The target is the aggregation promoting factor surface protein of Lactobacillus, possibly just one domain of it.

Target sequence: MYLPQNEDLSLLFTALYTAHSGISNSQYRKYYGRLSASERAAKLWIAKRESGYNYHARNGKYYGRFQLDSSYLHGNYSVANQERTADRYVKGRYGSWAAAKRFWLAHNLY

Starting nanobody, numbered sequentially along the chain: QVQLVESGGGLVQAGGSLRLSCAASGRTFSRYDMGWFRQAPGKEREFVAAIDFFGEITYYADSVKGRFTISRDNAKNTVYLQMNSLKPEDTAVYYCAALMIRKGYEPSESMADYWGQGTQVTVSS

Modelled complex:
Amino acid sequence: MYLPQNEDLSLLFTALYTAHSGISNSQYRKYYGRLSASERAAKLWIAKRESGYNYHARNGKYYGRFQLDSSYLHGNYSVANQERTADRYVKGRYGSWAAAKRFWLAHNLY
Amino acid sequence: QVQLVESGGGLVQAGGSLRLSCAASGRTFSRYDMGWFRQAPGKEREFVAAIDFFGEITYYADSVKGRFTISRDNAKNTVYLQMNSLKPEDTAVYYCAALMIRKGYEPSESMADYWGQGTQVTVSS
């Protein structure tokens, strides 16, 4: 698989994974299906940009689907904890996933 | 809008301790990382310490590691800098700042959205 030079590895990881990869249908309903359409779209947009949806992505101290500082996970790398931690981080920092996406677009990170 | 007011500065002998407080007003305090910077006469303002908005990740300049401790109390909208083992070189105006620390970067003043007015710390030999 070949991708453009800029962000080649990030785009490659996106090509390997989908939004449903590594998560059960019931977990997807819990963490995504219950969001409004706009919030779900923003959350998935960030997950794609940060890791290509990969719950096992590691970049230094950043880990998982949302590439949060691994210290926030407190040693629990499960899908459920990654999702809860990301929701807590985004609500606490930005108030919403839509706001987090706007920050990402302005700064190329969140 | 966030308004920041520092307190706790003063004159202290070398080896002594001071605790700075920064009281924040505004409904968005809990969304900001908080930091302390200092500026000695004739020098550029330099980073001292920062704490993330959850209070879980701390940052320190090498010159203060082991001597200074930053903490925050989000219920009181306050950030603290405990300064122990003070040296004359720590003499400066200390500024509180509300920061948006970028993931993957060390804190810098370019990340500050709001600043306090500063509090003077003077350490005598």
């Amino acid at each position: 698989m070949y991708l453009p030079q800029n962000e080649d590895l990030s785009l490659l990881f996106t090509a390997l994974y989908t939004a449903h990869s590594g998560i059960s249908n019931s977990q997807y309903r819990k963490y995504y299906g219950r969001l409004s359409a706009s919030e779900r779209a923003a959350k998935l947009w960030i997950a794609k940009r940060e890791s290509g949806y990969n719950y096992h992505a590691r970049n230094g101290k950043y880990y998982g689907r949302f590439q949060l500082d691994s210290s926030y996970l407190h040693g629990n790398y499960s899908v459920a904890n990654q999702e809860r931690t990301a929701d807590r981080y985004v609500k606490g920092r930005y108030g919403s996933w839509a706001a987090a996406k706007r920050f990402w677009l302005a700064h190329n990170l969140y | 809008q966030v308004q920041l007011v520092e307190s706790g500065g003063g004159l202290v002998q070398a080896g002594g301790s001071l605790r700075l407080s920064c009281a924040a007003s505004g409904r968005t305090f809990s969304r900001y990382d908080m930091g302390w910077f200092r500026q000695a006469p004739g020098k550029e303002r330099e980073f001292v310490a920062a704490i993330d908005f959850f209070g879980e990740i701390t940052y320190y300049a090498d010159s203060v590691k082991g001597r200074f401790t930053i903490s925050r109390d989000n219920a009181k909208n306050t950030v603290y800098l405990q300064m122990n083992s003070l040296k004359p070189e720590d003499t400066a105006v200390y500024y509180c700042a509300a920061l948006m620390i970028r993931k993957g970067y060390e804190p810098s003043e370019s990340m500050a959205d709001y600043w306090g007015q500063g509090t003077q710390v003077t350490v005598s030999s």

All structures and changes in binding here come from prediction, not experiment.

Problem. A design makes four edits to the starting nanobody, the first baseline: F to Y at position 53, M to F at position 100, R to K at position 102 and Y to F at position 105. In CDR2, F53 touches the target's Y89, G92 and R93. In CDR3, M100 touches target R93 and F103, R102 touches target L109, and Y105 has no steady contact. What happens?

Solution. The modelled interaction gets weaker. No reliable pose emerges, and the blame cannot be divided among the edits.

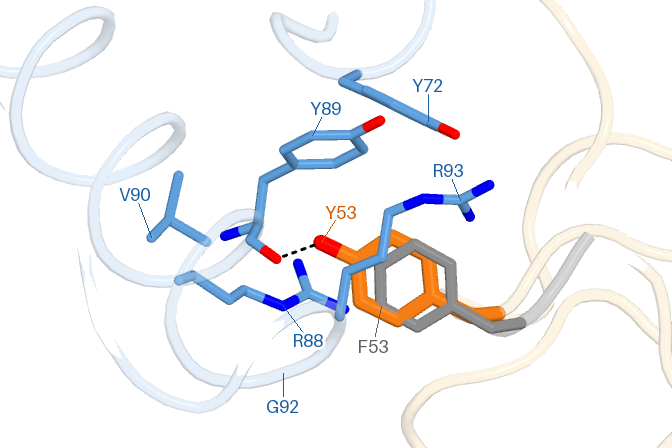
F to Y at position 53, with the old side chain gray, the new one orange and target residues, including Y89, G92 and R93, blue. Throughout, dashed lines are the polar contacts of just the one model drawn; the description keeps to bonds found in a majority of the models.

Problem. Now take F to S at position 53, G to L at position 55, E to G at position 56 and M to Y at position 100. G55 has no steady contact, while E56 rests on target Y72, hydrogen-bonds to H74 and forms a salt bridge with R88. How does this design fare?

Solution. It weakens the modelled interaction, and its placement is uncertain. Stripping contact-making side chains from CDR2 could be responsible, but no edit is tested alone.

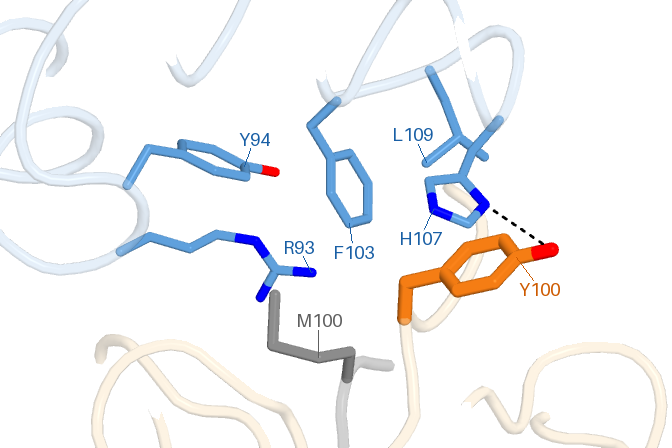
M to Y at position 100, near target R93, F103 and L109.

Problem. In CDR1, R31 lies against the target's R93. What does R to L at position 31 do?

Solution. The modelled interaction weakens, with no dependable pose. Despite their like charges, arginines can stack through their flat ends, which leucine may be unable to imitate.

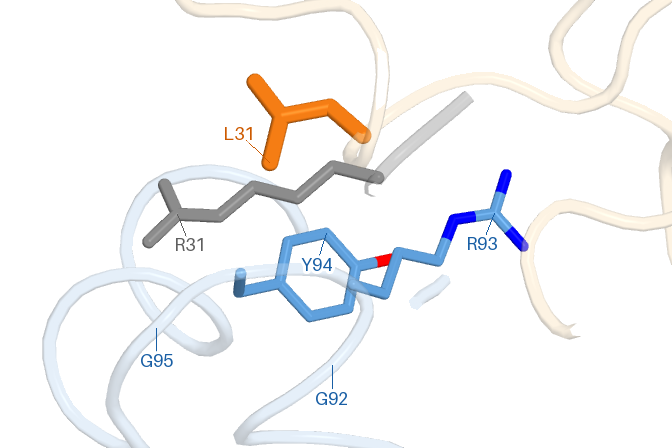
R to L at position 31, beside target G92 and R93.

Problem. The edit is E to R at position 56, where the glutamate meets target Y72, H74 and R88. What follows from reversing the charge?

Solution. A weaker modelled interaction follows, without a settled pose. A positive side chain facing the target's R88 probably turns attraction into repulsion.

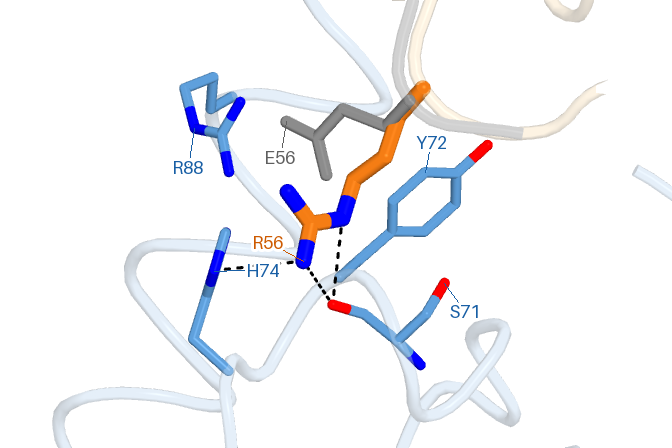
E to R at position 56, with target Y72, H74 and R88.

Problem. D52 in CDR2 both touches and hydrogen-bonds to the target's helical Y72. How does D to L at position 52 compare?

Solution. The modelled interaction is weaker, and the binder cannot be placed reliably. Leucine is similar in shape but has no side-chain oxygen, so the hydrogen bond likely matters.

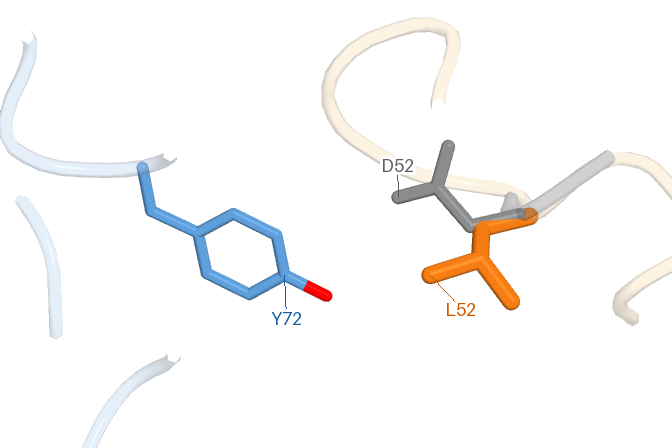
D to L at position 52, next to target Y72.

Problem. Consider R to Y at position 31. What does an aromatic ring do in place of the arginine that touches target R93?

Solution. It makes the modelled interaction weaker and leaves the pose unresolved. Since leucine also loses ground, the site may favor arginine's reach or charge over bulk alone.

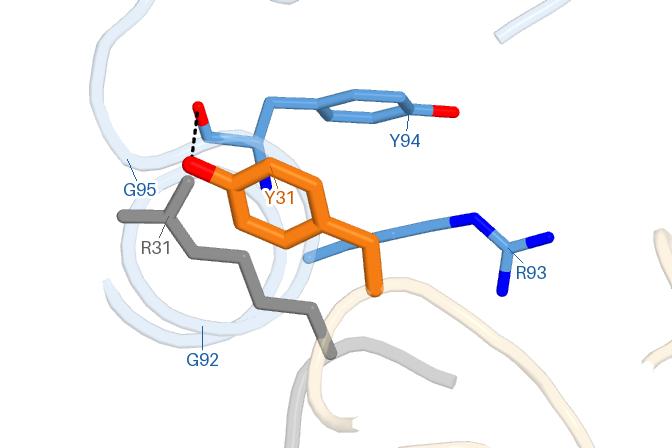
R to Y at position 31, near target G92, R93 and Y94.

Problem. The binder's R102 leans on L109, in a loop at the end of the target chain. What comes of R to L at position 102?

Solution. The modelled interaction gets stronger, and this design becomes the baseline. L102 keeps the contact with target L109. A hydrophobic neighbor plausibly suits leucine better than it suits a charged side chain.

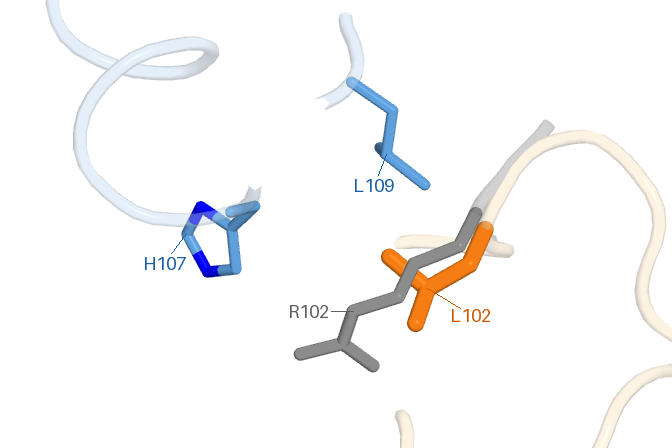
R to L at position 102, with target H107 and L109.

Problem. A design combines F to S at position 53, E to D at position 56, M to L at position 100 and Y to R at position 105. In this baseline, F53 contacts target Y89, G92 and R93, E56 contacts Y72 and H74, M100 contacts R93 and F103, and Y105 has no steady partner. What is the result?

Solution. The modelled interaction gets much weaker, with no trustworthy pose. The shorter side chains at 53 and 56 may fall short of their partners, though the other edits could matter as much.

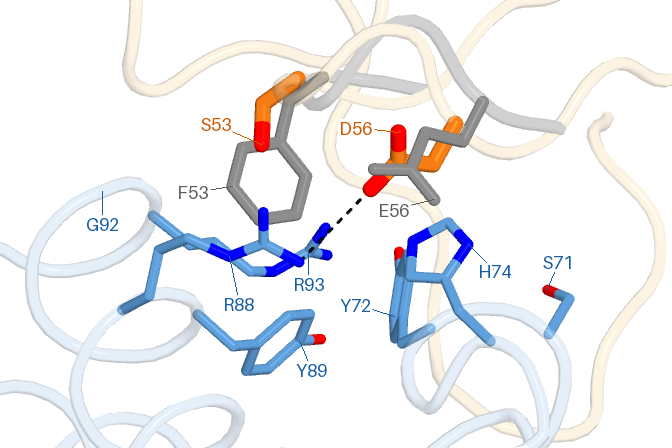
E to D at position 56 and F to S at position 53, with target Y72, H74, R88, Y89 and R93.

Problem. R31 still touches target R93. How does R to L at position 31 behave with L102 present?

Solution. The modelled interaction falls far below the baseline, and the pose is again uncertain. The edit in CDR3 apparently does not make R31 dispensable.

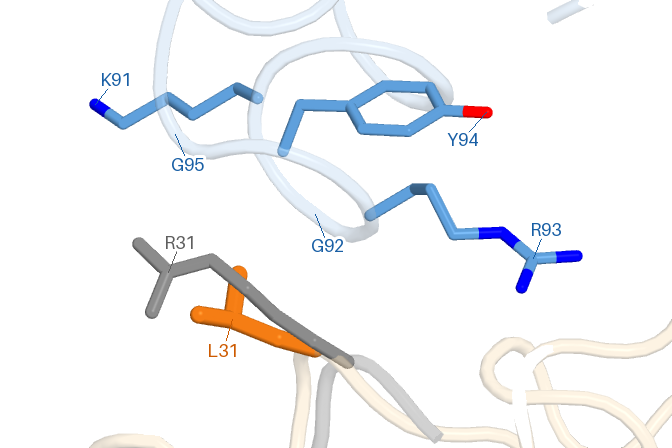
R to L at position 31, among target K91, G92 and R93.

Problem. K103 in CDR3 forms a salt bridge with target E50, lies along Y62 and hydrogen-bonds to the backbone of Q67. What about K to H at position 103?

Solution. This gives a weaker modelled interaction and no clear pose. Histidine is shorter and mostly uncharged, so it probably cannot span the same partners.

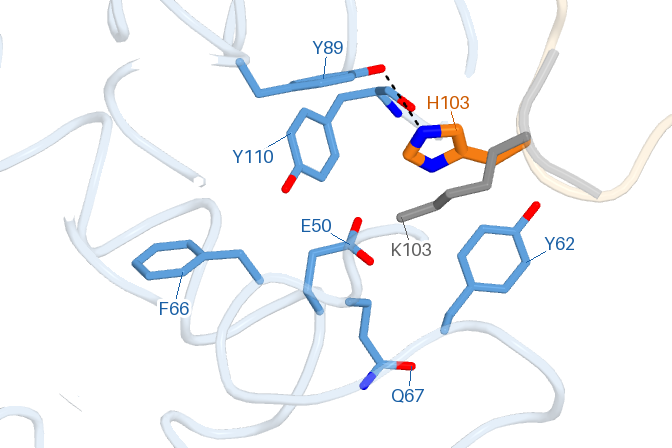
K to H at position 103, with target E50, Y62 and Q67.

Problem. F53 sits against Y89, G92 and R93 on a target helix. What does F to Y at position 53 do alone?

Solution. The modelled interaction weakens sharply, and no convincing pose remains. The only addition is a hydroxyl, which suggests that the spot lacks either room or a partner for it.

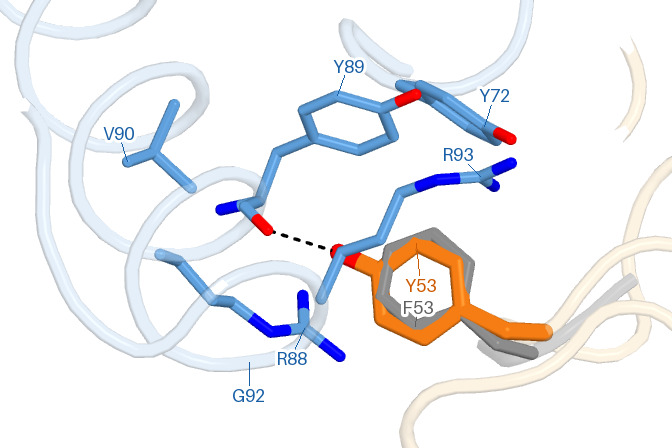
F to Y at position 53, facing target Y89, G92 and R93.

Problem. The neighboring F54 nestles among target Y72, R88 and Y89. What is the effect of F to R at position 54?

Solution. The modelled interaction gets weaker, and the binder's position is unclear. The edit removes a ring from between tyrosines and would put positive charge near target R88, both likely costs.

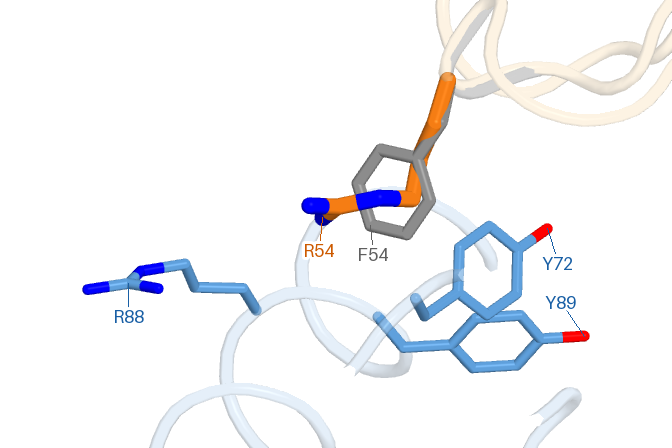
F to R at position 54, amid target Y72, R88 and Y89.

Problem. M111 in CDR3 makes no steady contact with the target. How does M to N at position 111 turn out?

Solution. The modelled interaction stays about the same, and the baseline is kept. N111 has no steady contact either, so the position probably contributes little.

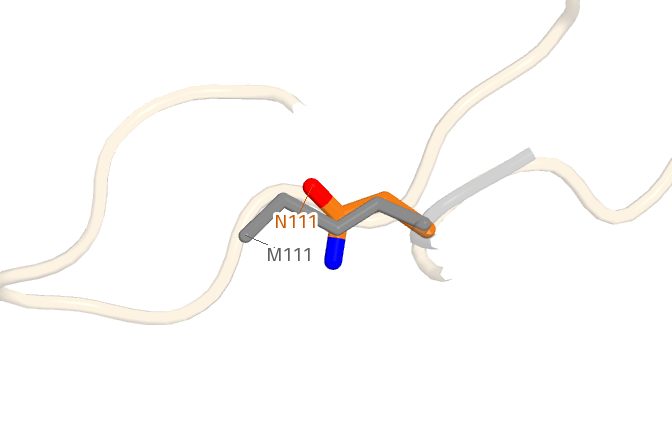
M to N at position 111, with no target residue close enough to draw.

Problem. Take F to L at position 53, replacing the ring that touches target Y89, G92 and R93. Which way does the prediction move?

Solution. The modelled interaction strengthens, making this the new baseline. L53 keeps target G92 and R93 but gives up Y89. Binder F54 now also touches G92, and the backbone of R31 hydrogen-bonds to R93. A smaller hydrophobic side chain may let the loops settle closer to the helix, which also fits the result with the larger tyrosine.

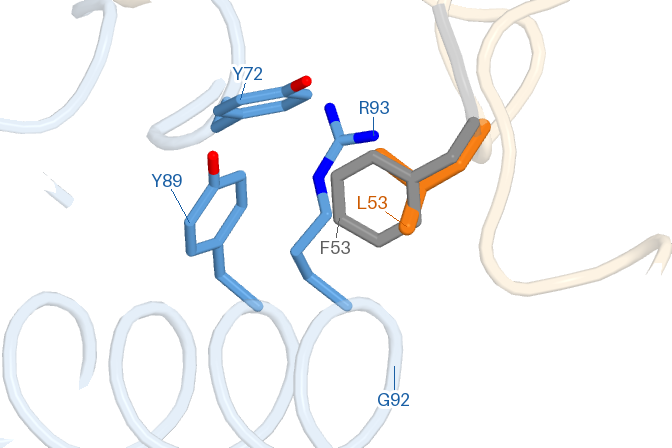
F to L at position 53, with target Y89, G92 and R93.

Problem. I57 in CDR2 rests on target D69 and Y72. What does I to V at position 57, one carbon fewer, bring?

Solution. It brings a much weaker modelled interaction. V57 keeps target Y72 but loses D69, while binder L53 picks up Y89. Isoleucine's reach seems to matter, although this small rearrangement hardly explains so large a drop.

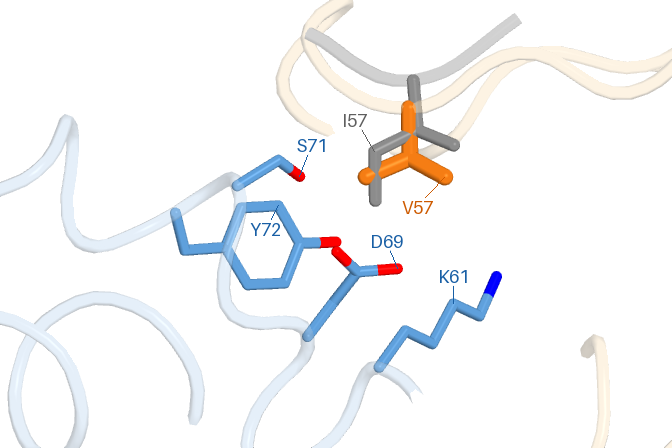
I to V at position 57, near target D69, S71 and Y72.

Problem. A design carries R to Q at position 31, F to L at position 54, E to K at position 56 and L to F at position 102. At present, R31 meets target R93, F54 meets Y72, R88, Y89 and G92, E56 meets Y72, H74 and R88, and L102 meets F103 and L109. How do they fare together?

Solution. The modelled interaction is far weaker, with no credible pose. Charge reversal at 56 is a suspect, given the earlier arginine there, but no single edit can be blamed.

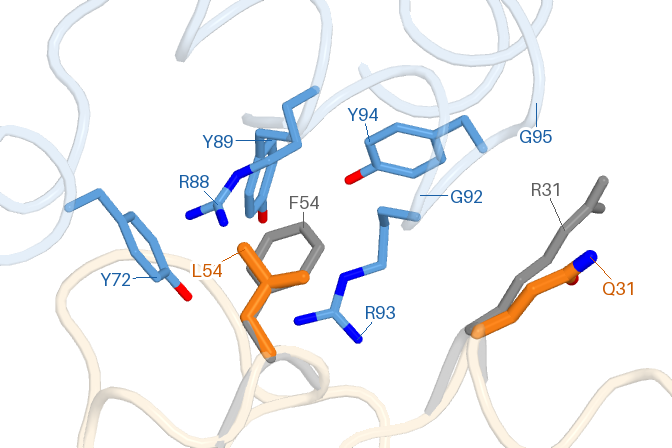
R to Q at position 31 and F to L at position 54, laid onto the baseline's pose near target Y72, R88, Y89 and R93.

Problem. The edits are Y to F at position 32 in CDR1 and, in CDR3, L to I at position 99, I to V at position 101 and Y to I at position 105. Y32, L99 and I101 only graze target R93, and Y105 just brushes L109. What happens?

Solution. The modelled interaction gets stronger, and the baseline adopts all four edits. V101 now sits against target R93, F103 and L109. F32 still grazes R93, while I99 and I105 have no steady contact. Elsewhere, I57 reaches target S71, Y59 hydrogen-bonds to K61, and the backbone of M100 hydrogen-bonds to R93. L102 loses target L109, and K103 loses its salt bridge with E50. CDR3 may have reseated itself, but no edit can be credited individually.

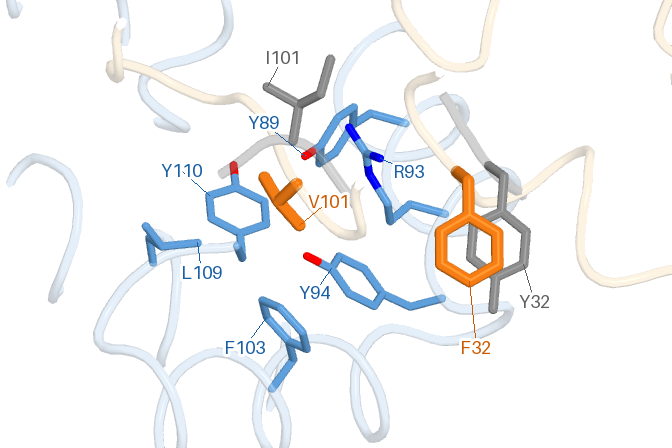
I to V at position 101 and Y to F at position 32, with target R93, F103 and L109.

This design is the best overall, carrying F32, L53, I99, V101, L102 and I105. Its modelled interaction is far stronger than the starting nanobody's, and its predicted interface is moderately confident.

Final sequence: QVQLVESGGGLVQAGGSLRLSCAASGRTFSRFDMGWFRQAPGKEREFVAAIDLFGEITYYADSVKGRFTISRDNAKNTVYLQMNSLKPEDTAVYYCAAIMVLKGIEPSESMADYWGQGTQVTVSS

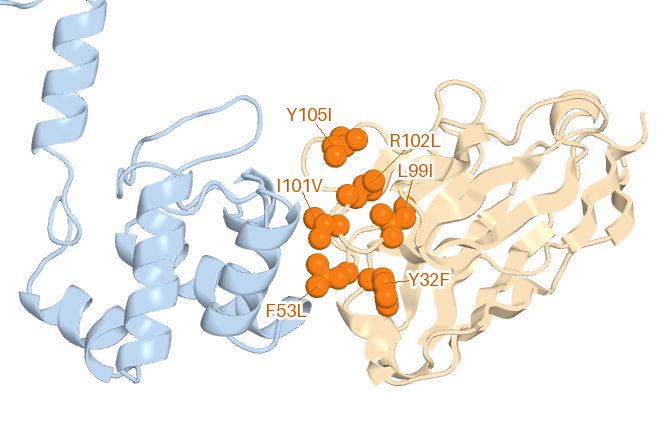
The whole final complex, with the target pale blue, the binder pale orange and side chains that differ from the start as orange spheres.

The predictions favor a binder that surrounds the target's R93 and Y72. Around R93, they favor arginine at binder position 31 and a compact hydrophobic leucine at 53, alongside the salt bridge from D33, which is never edited. Around Y72 and R88, they favor a hydrogen-bonding aspartate at 52, an aromatic ring at 54, a negative glutamate at 56 and the full length of isoleucine at 57.

In CDR3, hydrophobic M100 and V101 cover the target's F103, with V101 also reaching L109, though neither is tested alone. Leucine is preferred to arginine at 102, even though its contacts do not last. Lysine at 103 holds target Y62 and the Q67 backbone, with the G104 backbone also bonding to Y62. The predictions argue against leucine or tyrosine at 31, leucine at 52, tyrosine at 53, arginine at 54 or 56, valine at 57 and histidine at 103.